Side-chain replacements in a minibinder for a Clp protease subunit-like protein

The target is the putative ATP-dependent Clp protease proteolytic subunit-like protein of Cyanophora paradoxa. The site we are looking at is a largely helical surface mixing aromatic, aliphatic and polar side chains.

Here is the target sequence, which may be one domain of the protein: MPIGYPLVKAMDKDRFISYFLINNALLNERVIFLCNYEDATDESIYIGMLLYLESENSQKPVSFYINSSITFPNLCFGLYDTILQIKADIVTICLGLAGGMSSLILAAGTKGQRFALPNSRIMMQEPLIDGGVNGQATDLAIEAKELMDTKEILINLYHERTGQPKPVIEKDLQRPRYFSAQAAKEYGFIDSLLMASNG

And here is the starting design, an 86-residue helical minibinder: MKKKKELVKKIAGDKLTEEETEAFLLPINIFMGMIKKGVDLEKALKLLEKQFKKLGVEDMEKAADKLVEYYIENRDEFFKLLDERN

Predicted complex (target, then binder):
């Protein structure tokens, strides 16, 4: 084992056990909750959950519940691609907030099966640079170019999933824009609101 | 499901509680899904290792390391043990 292995954030044992028990129980029901999304390890876990459910049954839907924000776009593209490659239908449901790149993941659900609860909010915002900026001036220029290239990719993906014209999406990515569930439906993030059924 | 719990006990030892044993089913399920869908073995094992090291749970890190070693040494037996559905 190498000396000086980087420090990682520790979690106490009880929280660790609870995390795995809950997610395993959810997977038995083909349910994934996207509510803690801070780094590439989190993305890989959600990708792994999708691949597991697909391997178990590619004909049954997967329910993907969303209540989170994703600020850094490079943390979502693998998950986005996986959602679109899975043969199983992906039902996406916004529970409270689908902020930043979570709004793209919400829109990536199977067309016709993208939902939000009535009081939920969907938010678009300009992508941020992961982890801040450091180093020489040439490094800063490289990072700025990468961000601009990433923004162009995001505009294309939002266009494909929402149907909104690229100039509209580009304008809406310049500052935070919040949508009610109904406005998100009209914009093209979701297909229907989930309402309580009549008894 | 019982057979996966028995694998966890073989790899991680007798000292795990029932809750700890059941918690390990998540990483096993994720690993199986990755391998069945053609993710490279080394990449799948590195994800498991990073997950447990990031969380800092020492006993479960040791068990994850043993799972990796067991899979590498016993690939065919590993899938036979875990692919039987009950």
């Amino acid at each position: 084992m190498p000396i000086g292995y980087p420090l990682v954030k520790a979690m106490d044992k009880d929280r660790f056990i609870s995390y795995f028990l809950i997610n395993n129980a959810l997977l038995n029901e083909r349910v994934i909750f996207l509510c803690n999304y801070e780094d590439a390890t989190d993305e890989s876990i959600y990708i792994g959950m999708l691949l597991y459910l697909e391997s178990e049954n590619s004909q049954k839907p997967v329910s993907f519940y969303i209540n989170s924000s994703i600020t850094f776009p490079n943390l979502c593209f693998g998950l986005y691609d996986t959602i679109l490659q899975i043969k199983a239908d992906i039902v996406t449901i916004c529970l409270g907030l689908a902020g930043g790149m979570s709004s793209l993941i919400l829109a990536a659900g199977t067309k016709g099966q993208r939902f939000a609860l009535p009081n939920s909010r969907i938010m678009m915002q300009e992508p941020l640079i992961d982890g801040g900026v450091n180093g020489q001036a040439t490094d800063l220029a490289i990072e700025a170019k990468e961000l601009m290239d990433t923004k162009e990719i995001l505009i294309n993906l939002y266009h494909e999933r929402t149907g909104q014209p690229k100039p509209v999406i580009e304008k809406d990515l310049q500052r935070p824009r919040y949508f009610s569930a109904q406005a998100a439906k009209e914009y093209g993030f979701i297909d229907s609101l989930l309402m309580a059924s009549n008894g | 499901m019982k057979k996966k719990k028995e694998l966890v006990k073989k790899i991680a030892g007798d000292k795990l509680t029932e809750e700890e044993t059941e918690a390990f089913l998540l990483p096993i399920n994720i690993f199986m899904g990755m391998i069945k869908k053609g993710v490279d073995l080394e990449k799948a094992l590195k994800l498991l290792e990073k997950q447990f090291k990031k969380l800092g749970v020492e006993d479960m890190e040791k068990a994850a390391d043993k799972l990796v070693e067991y899979y590498i040494e016993n690939r065919d037996e590993f899938f036979k043990l875990l692919d039987e559905r009950n």

All structures and binding effects here are predicted rather than measured. Each variant is made from, and compared with, the best design so far, which we call the incumbent. Replacements are always in the binder.

We begin in binder helix 2 with I30→E, where the isoleucine rests against target G48 and M49. The variant is predicted to bind more weakly. It has no reliable bound model, but a charge is probably costly against this nonpolar patch.

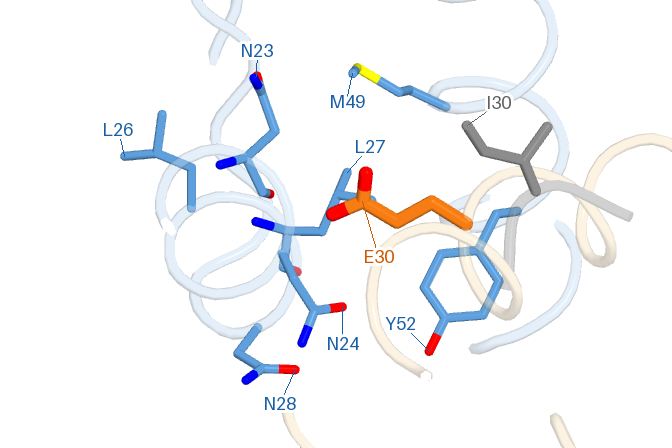
I30→E is overlaid on the earlier pose near target L27, M49 and Y52, with the old side chain gray, the new one orange and target residues blue. In every panel, a dashed line is a polar contact in that particular model; a bond that most other predictions lack is treated as absent in the text.

One turn back, L26→A shortens a leucine that reaches target F20, N23, N24 and L27. Computed binding goes down, and the binder's placement becomes uncertain. Alanine likely leaves empty the space that leucine filled.

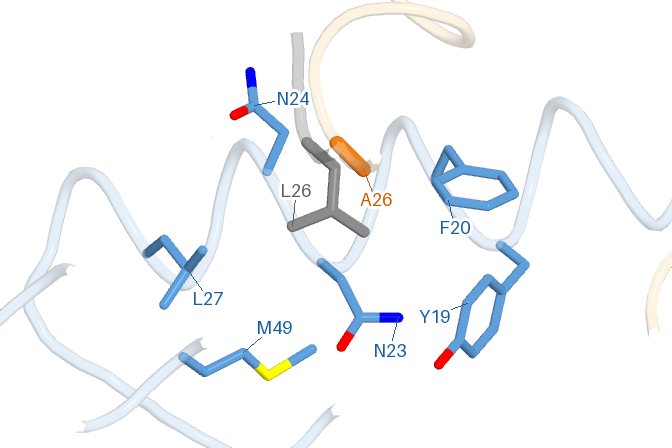
L26→A is overlaid on the earlier pose among target F20, N23, N24 and L27.

I30→Q offers a neutral amide in place of the isoleucine on target G48 and M49. This ranks worse, with no dependable pose. Since glutamine and glutamate both lose, the trouble seems to go beyond charge to polarity or shape.

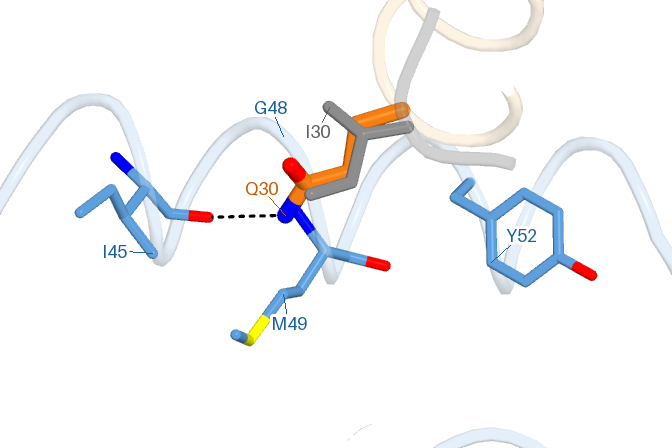
I30→Q appears with target I45, G48, M49 and Y52.

A23→V enlarges a helix 2 alanine lying against target I17 and F20. The result is a predicted loss. The new contacts cannot be trusted, though a branched side chain may crowd the spot, and valine suits helices less well than alanine.

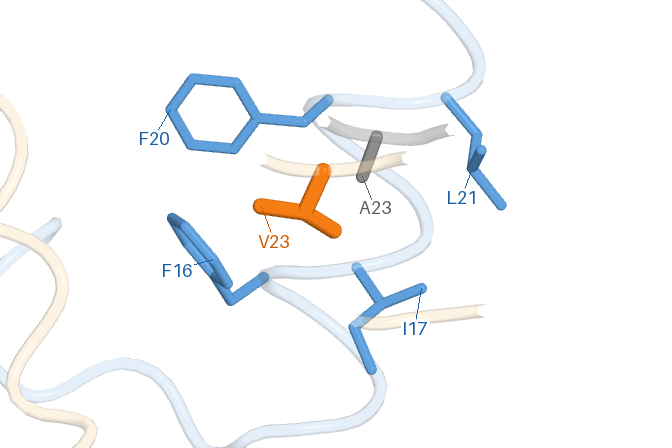
A23→V is shown beside target F16, I17, F20 and L21.

Now to helix 3 and K54→W. The lysine forms salt bridges with target D39 and D42 and touches T41. The variant ranks far better and becomes the incumbent. Tryptophan lies against target F16, F20 and I45, and burying its broad ring in this hydrophobic cluster plausibly outweighs the lost ion pairs. Elsewhere, binder L82 meets target Y52, while binder L26 loses target N23 and binder K37 loses target E54.

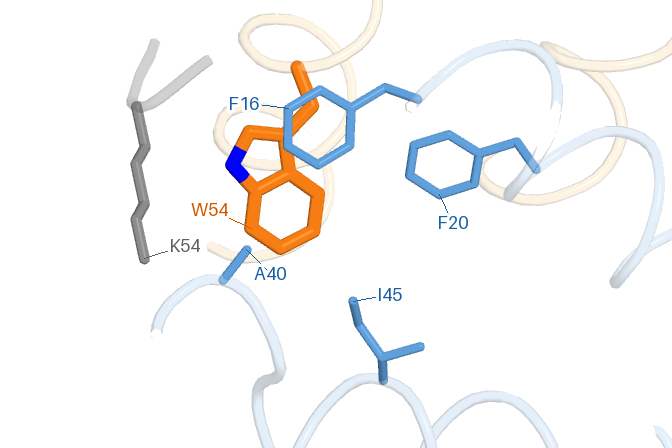
K54→W is drawn with target F16, F20 and I45, the old binder overlaid on the new pose.

With W54 carried forward, L26→F replaces a leucine now touching target F20, N24, L27 and M49. It is predicted to bind more tightly, so we keep it. Phenylalanine retains those neighbors and adds target N23 and I45, suggesting that the ring fills the space more completely. Target N24 also exchanges a hydrogen bond with binder N29 for one with the backbone of binder E22.

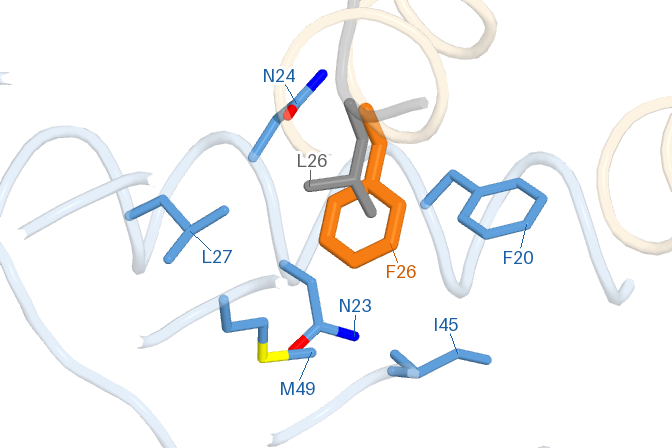
L26→F sits among target F20, N23, N24, L27, I45 and M49.

F26→L/W54→A/N86→R changes both aromatics that share target F20 and I45, plus the terminal asparagine, which hydrogen-bonds to target N28 and Y52. Computed binding falls sharply, and no trustworthy complex emerges. Losing the rings is the likely cause, although the arginine's share cannot be separated.

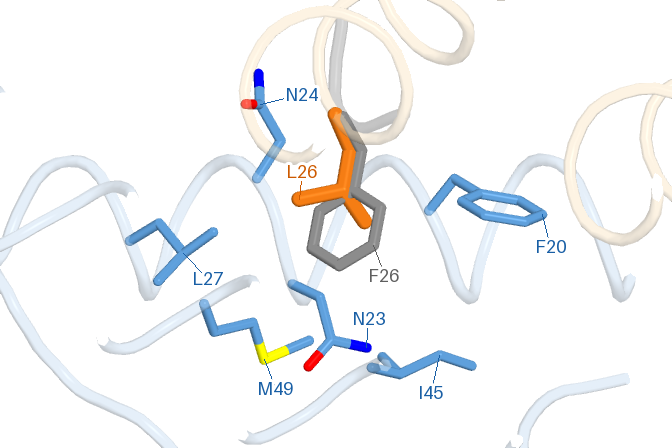
F26→L is shown with target F20, N24, L27, I45 and M49.

N29→I replaces a helix 2 asparagine that leans on target Y52. Here we get a large predicted loss, with the pose unresolved. The position may need a polar or differently shaped side chain, but its contact with tyrosine does not explain so large an effect.

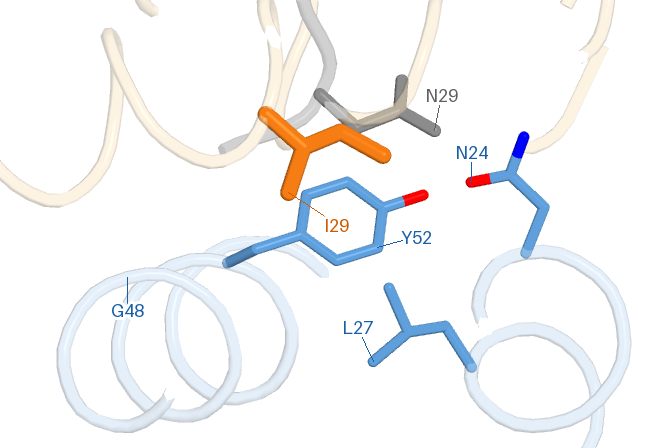
N29→I appears near target N24, L27, G48 and Y52.

Consider L25→V/K37→N/W54→K. The leucine grazes target N24, the lysine lies along target L51, E54 and S55, and the tryptophan covers target F16, F20, T41 and I45. The variant ranks far worse. Valine remains peripheral, asparagine hydrogen-bonds to the backbone of target L51, and the new lysine scarcely reaches target F16 and T41. Vacating the hydrophobic cluster probably dominates, though this variant does not isolate it.

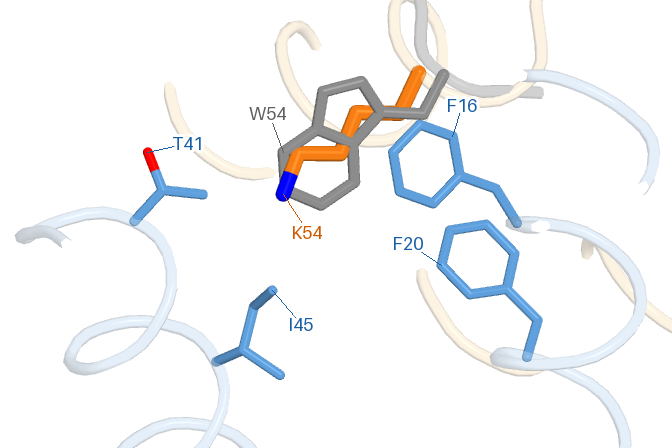
W54→K is drawn against target F16, F20, T41 and I45.

E19→V alters a helix 2 glutamate resting on target I17 and L21. Predicted binding is weaker. Valine only brushes those residues, so it may be too short, however well its chemistry matches. The salt bridge from binder E20 to target K13 also disappears, along with backbone hydrogen bonds from binder E22 and G33.

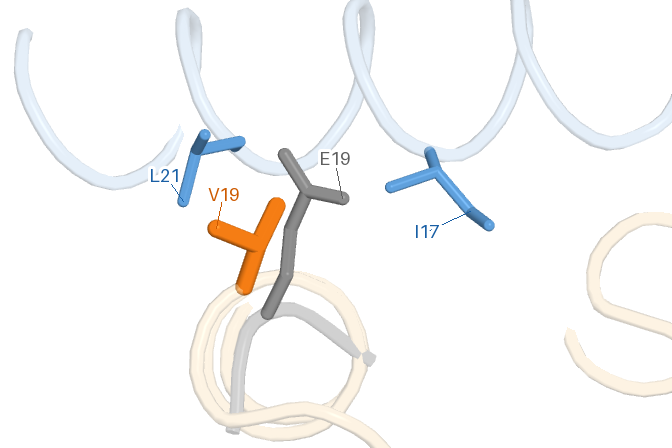
E19→V is shown alongside target I17 and L21.

In E22→I/L25→M/L47→E, the old glutamate's backbone bonds to target N24, L25 skims that same residue, and L47 in helix 3 contacts target S44 and I45. Computed binding drops steeply, leaving no credible pose. A carboxylate beside target I45 could be responsible, but so could the other replacements.

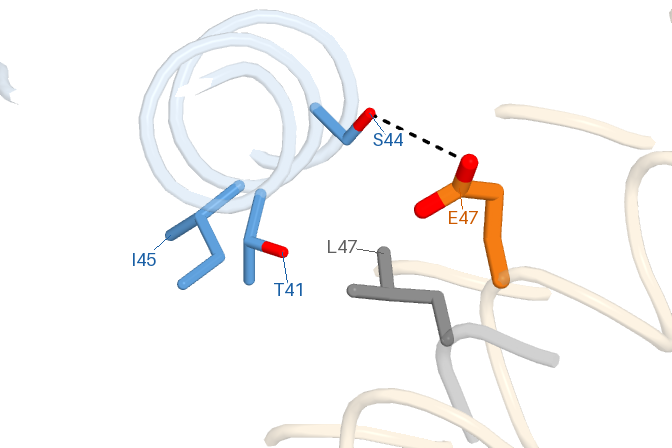
L47→E appears with target T41, S44 and I45.

A23→M/F26→R/G33→S changes an alanine touching target I17 and L21, the ring among target F20, L27 and M49, and a glycine whose backbone bonds to target S55. This ranks far worse, and the binder cannot be placed reliably. A charge in the ring's largely hydrophobic space is one suspect, and crowding at position 23 is another.

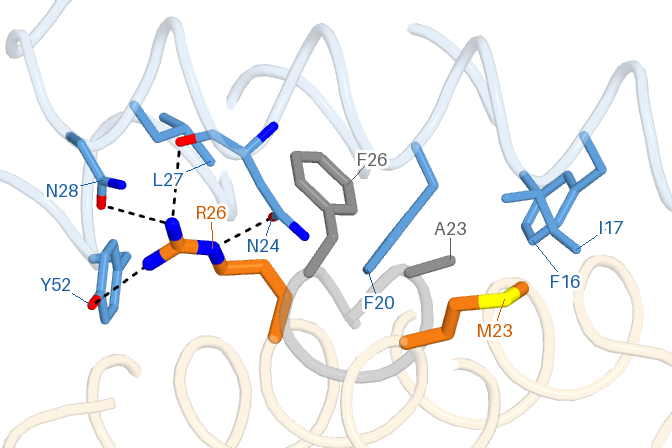
F26→R and A23→M are drawn with target F16, I17, F20, N24 and L27.

A23→Y alone puts a large ring where alanine meets target I17 and L21. It is predicted to bind much more weakly, without a settled pose. Together with the valine and methionine variants, this suggests there is little room here.

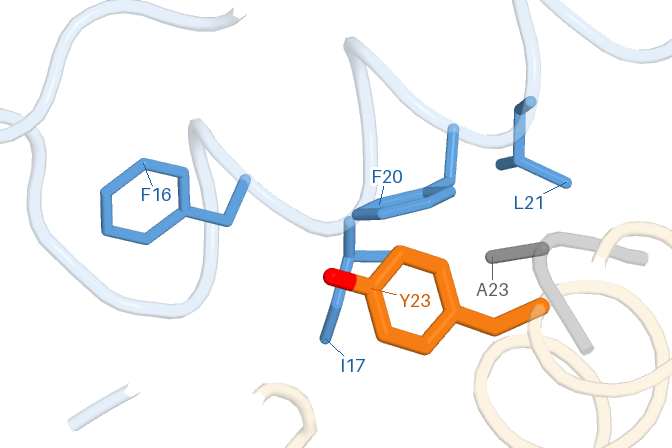
A23→Y is shown near target F16, I17, F20 and L21.

L25→I/Q51→M/L82→I spans helices 2, 3 and 5, where the old residues respectively graze target N24, touch F20 and touch Y52. Computed binding goes up, and all three replacements enter the incumbent. Binder I25 stays marginal, M51 adds target I45, and I82 adds target S55 and E56. Binder K4 gains a hydrogen bond to target Y52 and binder P27 meets target F20, while binder G33 loses its bond to target S55. Methionine plausibly suits the hydrophobic cluster better than glutamine, but no single replacement can take the credit.

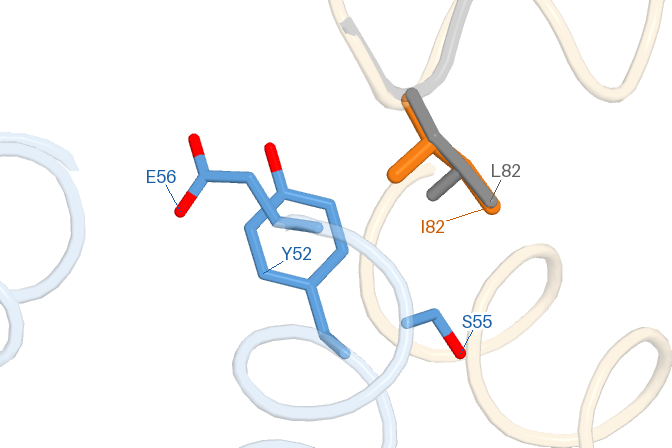
L82→I appears beside target Y52, S55 and E56.

K50→Y replaces a helix 3 lysine that touches and hydrogen-bonds to target T41. The ranking is essentially unchanged, and the incumbent stays. Tyrosine hardly reaches the threonine, while binder N29 and N86 pick up contacts with target N24. Either the lysine's bond is worth little, or these gains offset it.

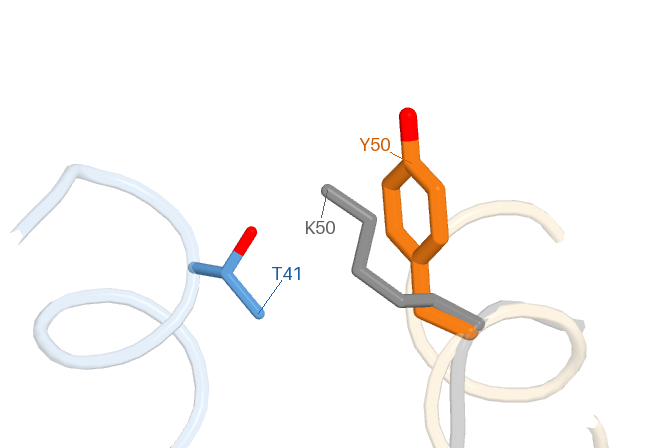
K50→Y is drawn with target T41.

W54→K, on its own, removes the ring from target F16, F20, T41 and I45. The predicted loss is large. Lysine recovers its salt bridges to target D39 and D42, yet these apparently cannot substitute for hydrophobic burial.

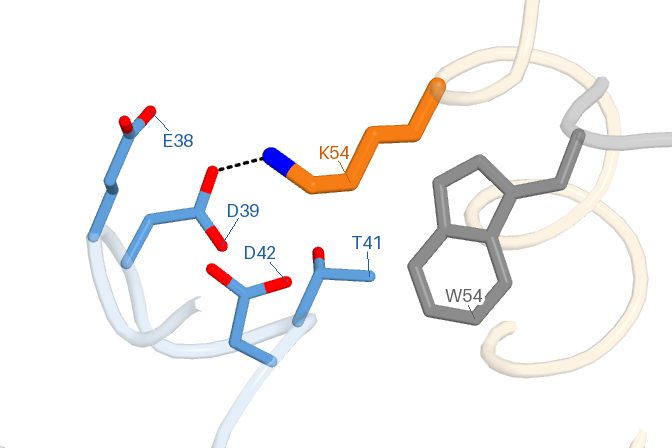
W54→K is shown with target E38, D39, T41 and D42, the old binder overlaid on the new pose.

K50→R keeps the positive charge of the lysine bonded to target T41. It ranks worse. Arginine preserves both the hydrogen bond and the packing, so the contacts do not explain the loss.

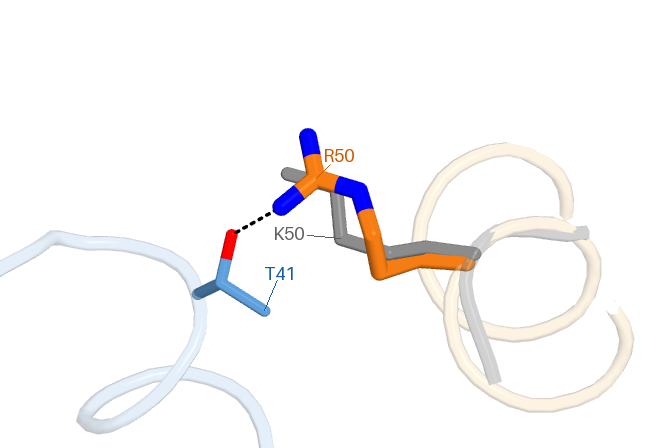
K50→R appears next to target T41.

The best design overall carries L25→I/L26→F/Q51→M/K54→W/L82→I. It ranks far better than the start and has a confidently predicted interface.

Its sequence is: MKKKKELVKKIAGDKLTEEETEAFIFPINIFMGMIKKGVDLEKALKLLEKMFKWLGVEDMEKAADKLVEYYIENRDEFFKLIDERN

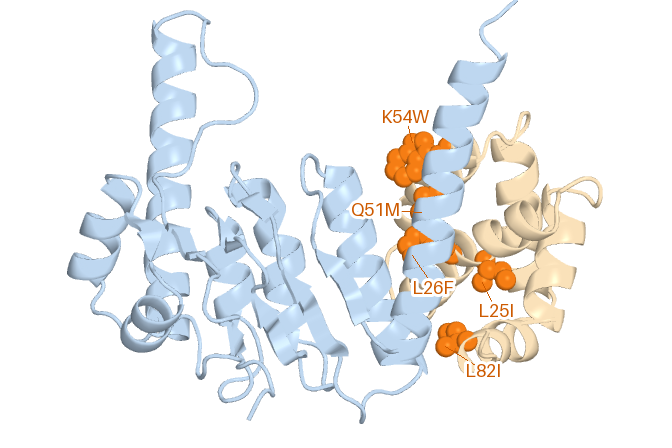
The whole final complex shows the target in pale blue, the binder in pale orange and side chains that differ from the start as orange spheres.

So what does this target want? The predictions favor hydrophobic coverage centered on target F20 and I45, with tryptophan at binder position 54 extending to target F16 and phenylalanine at 26 extending to target L27 and M49. Around these, they favor a nonpolar isoleucine at 30, a small alanine at 23, asparagine over isoleucine at 29 and glutamate over valine at 19. Binder L47, M51 and I82 add nonpolar packing, though their support comes only from combined replacements.

The predictions argue against trading the tryptophan for salt bridges, shrinking position 26, making 30 polar or enlarging 23. At position 50, neither tyrosine nor arginine improves on lysine. Above all, they favor keeping both aromatic rings seated against the target's hydrophobic patch.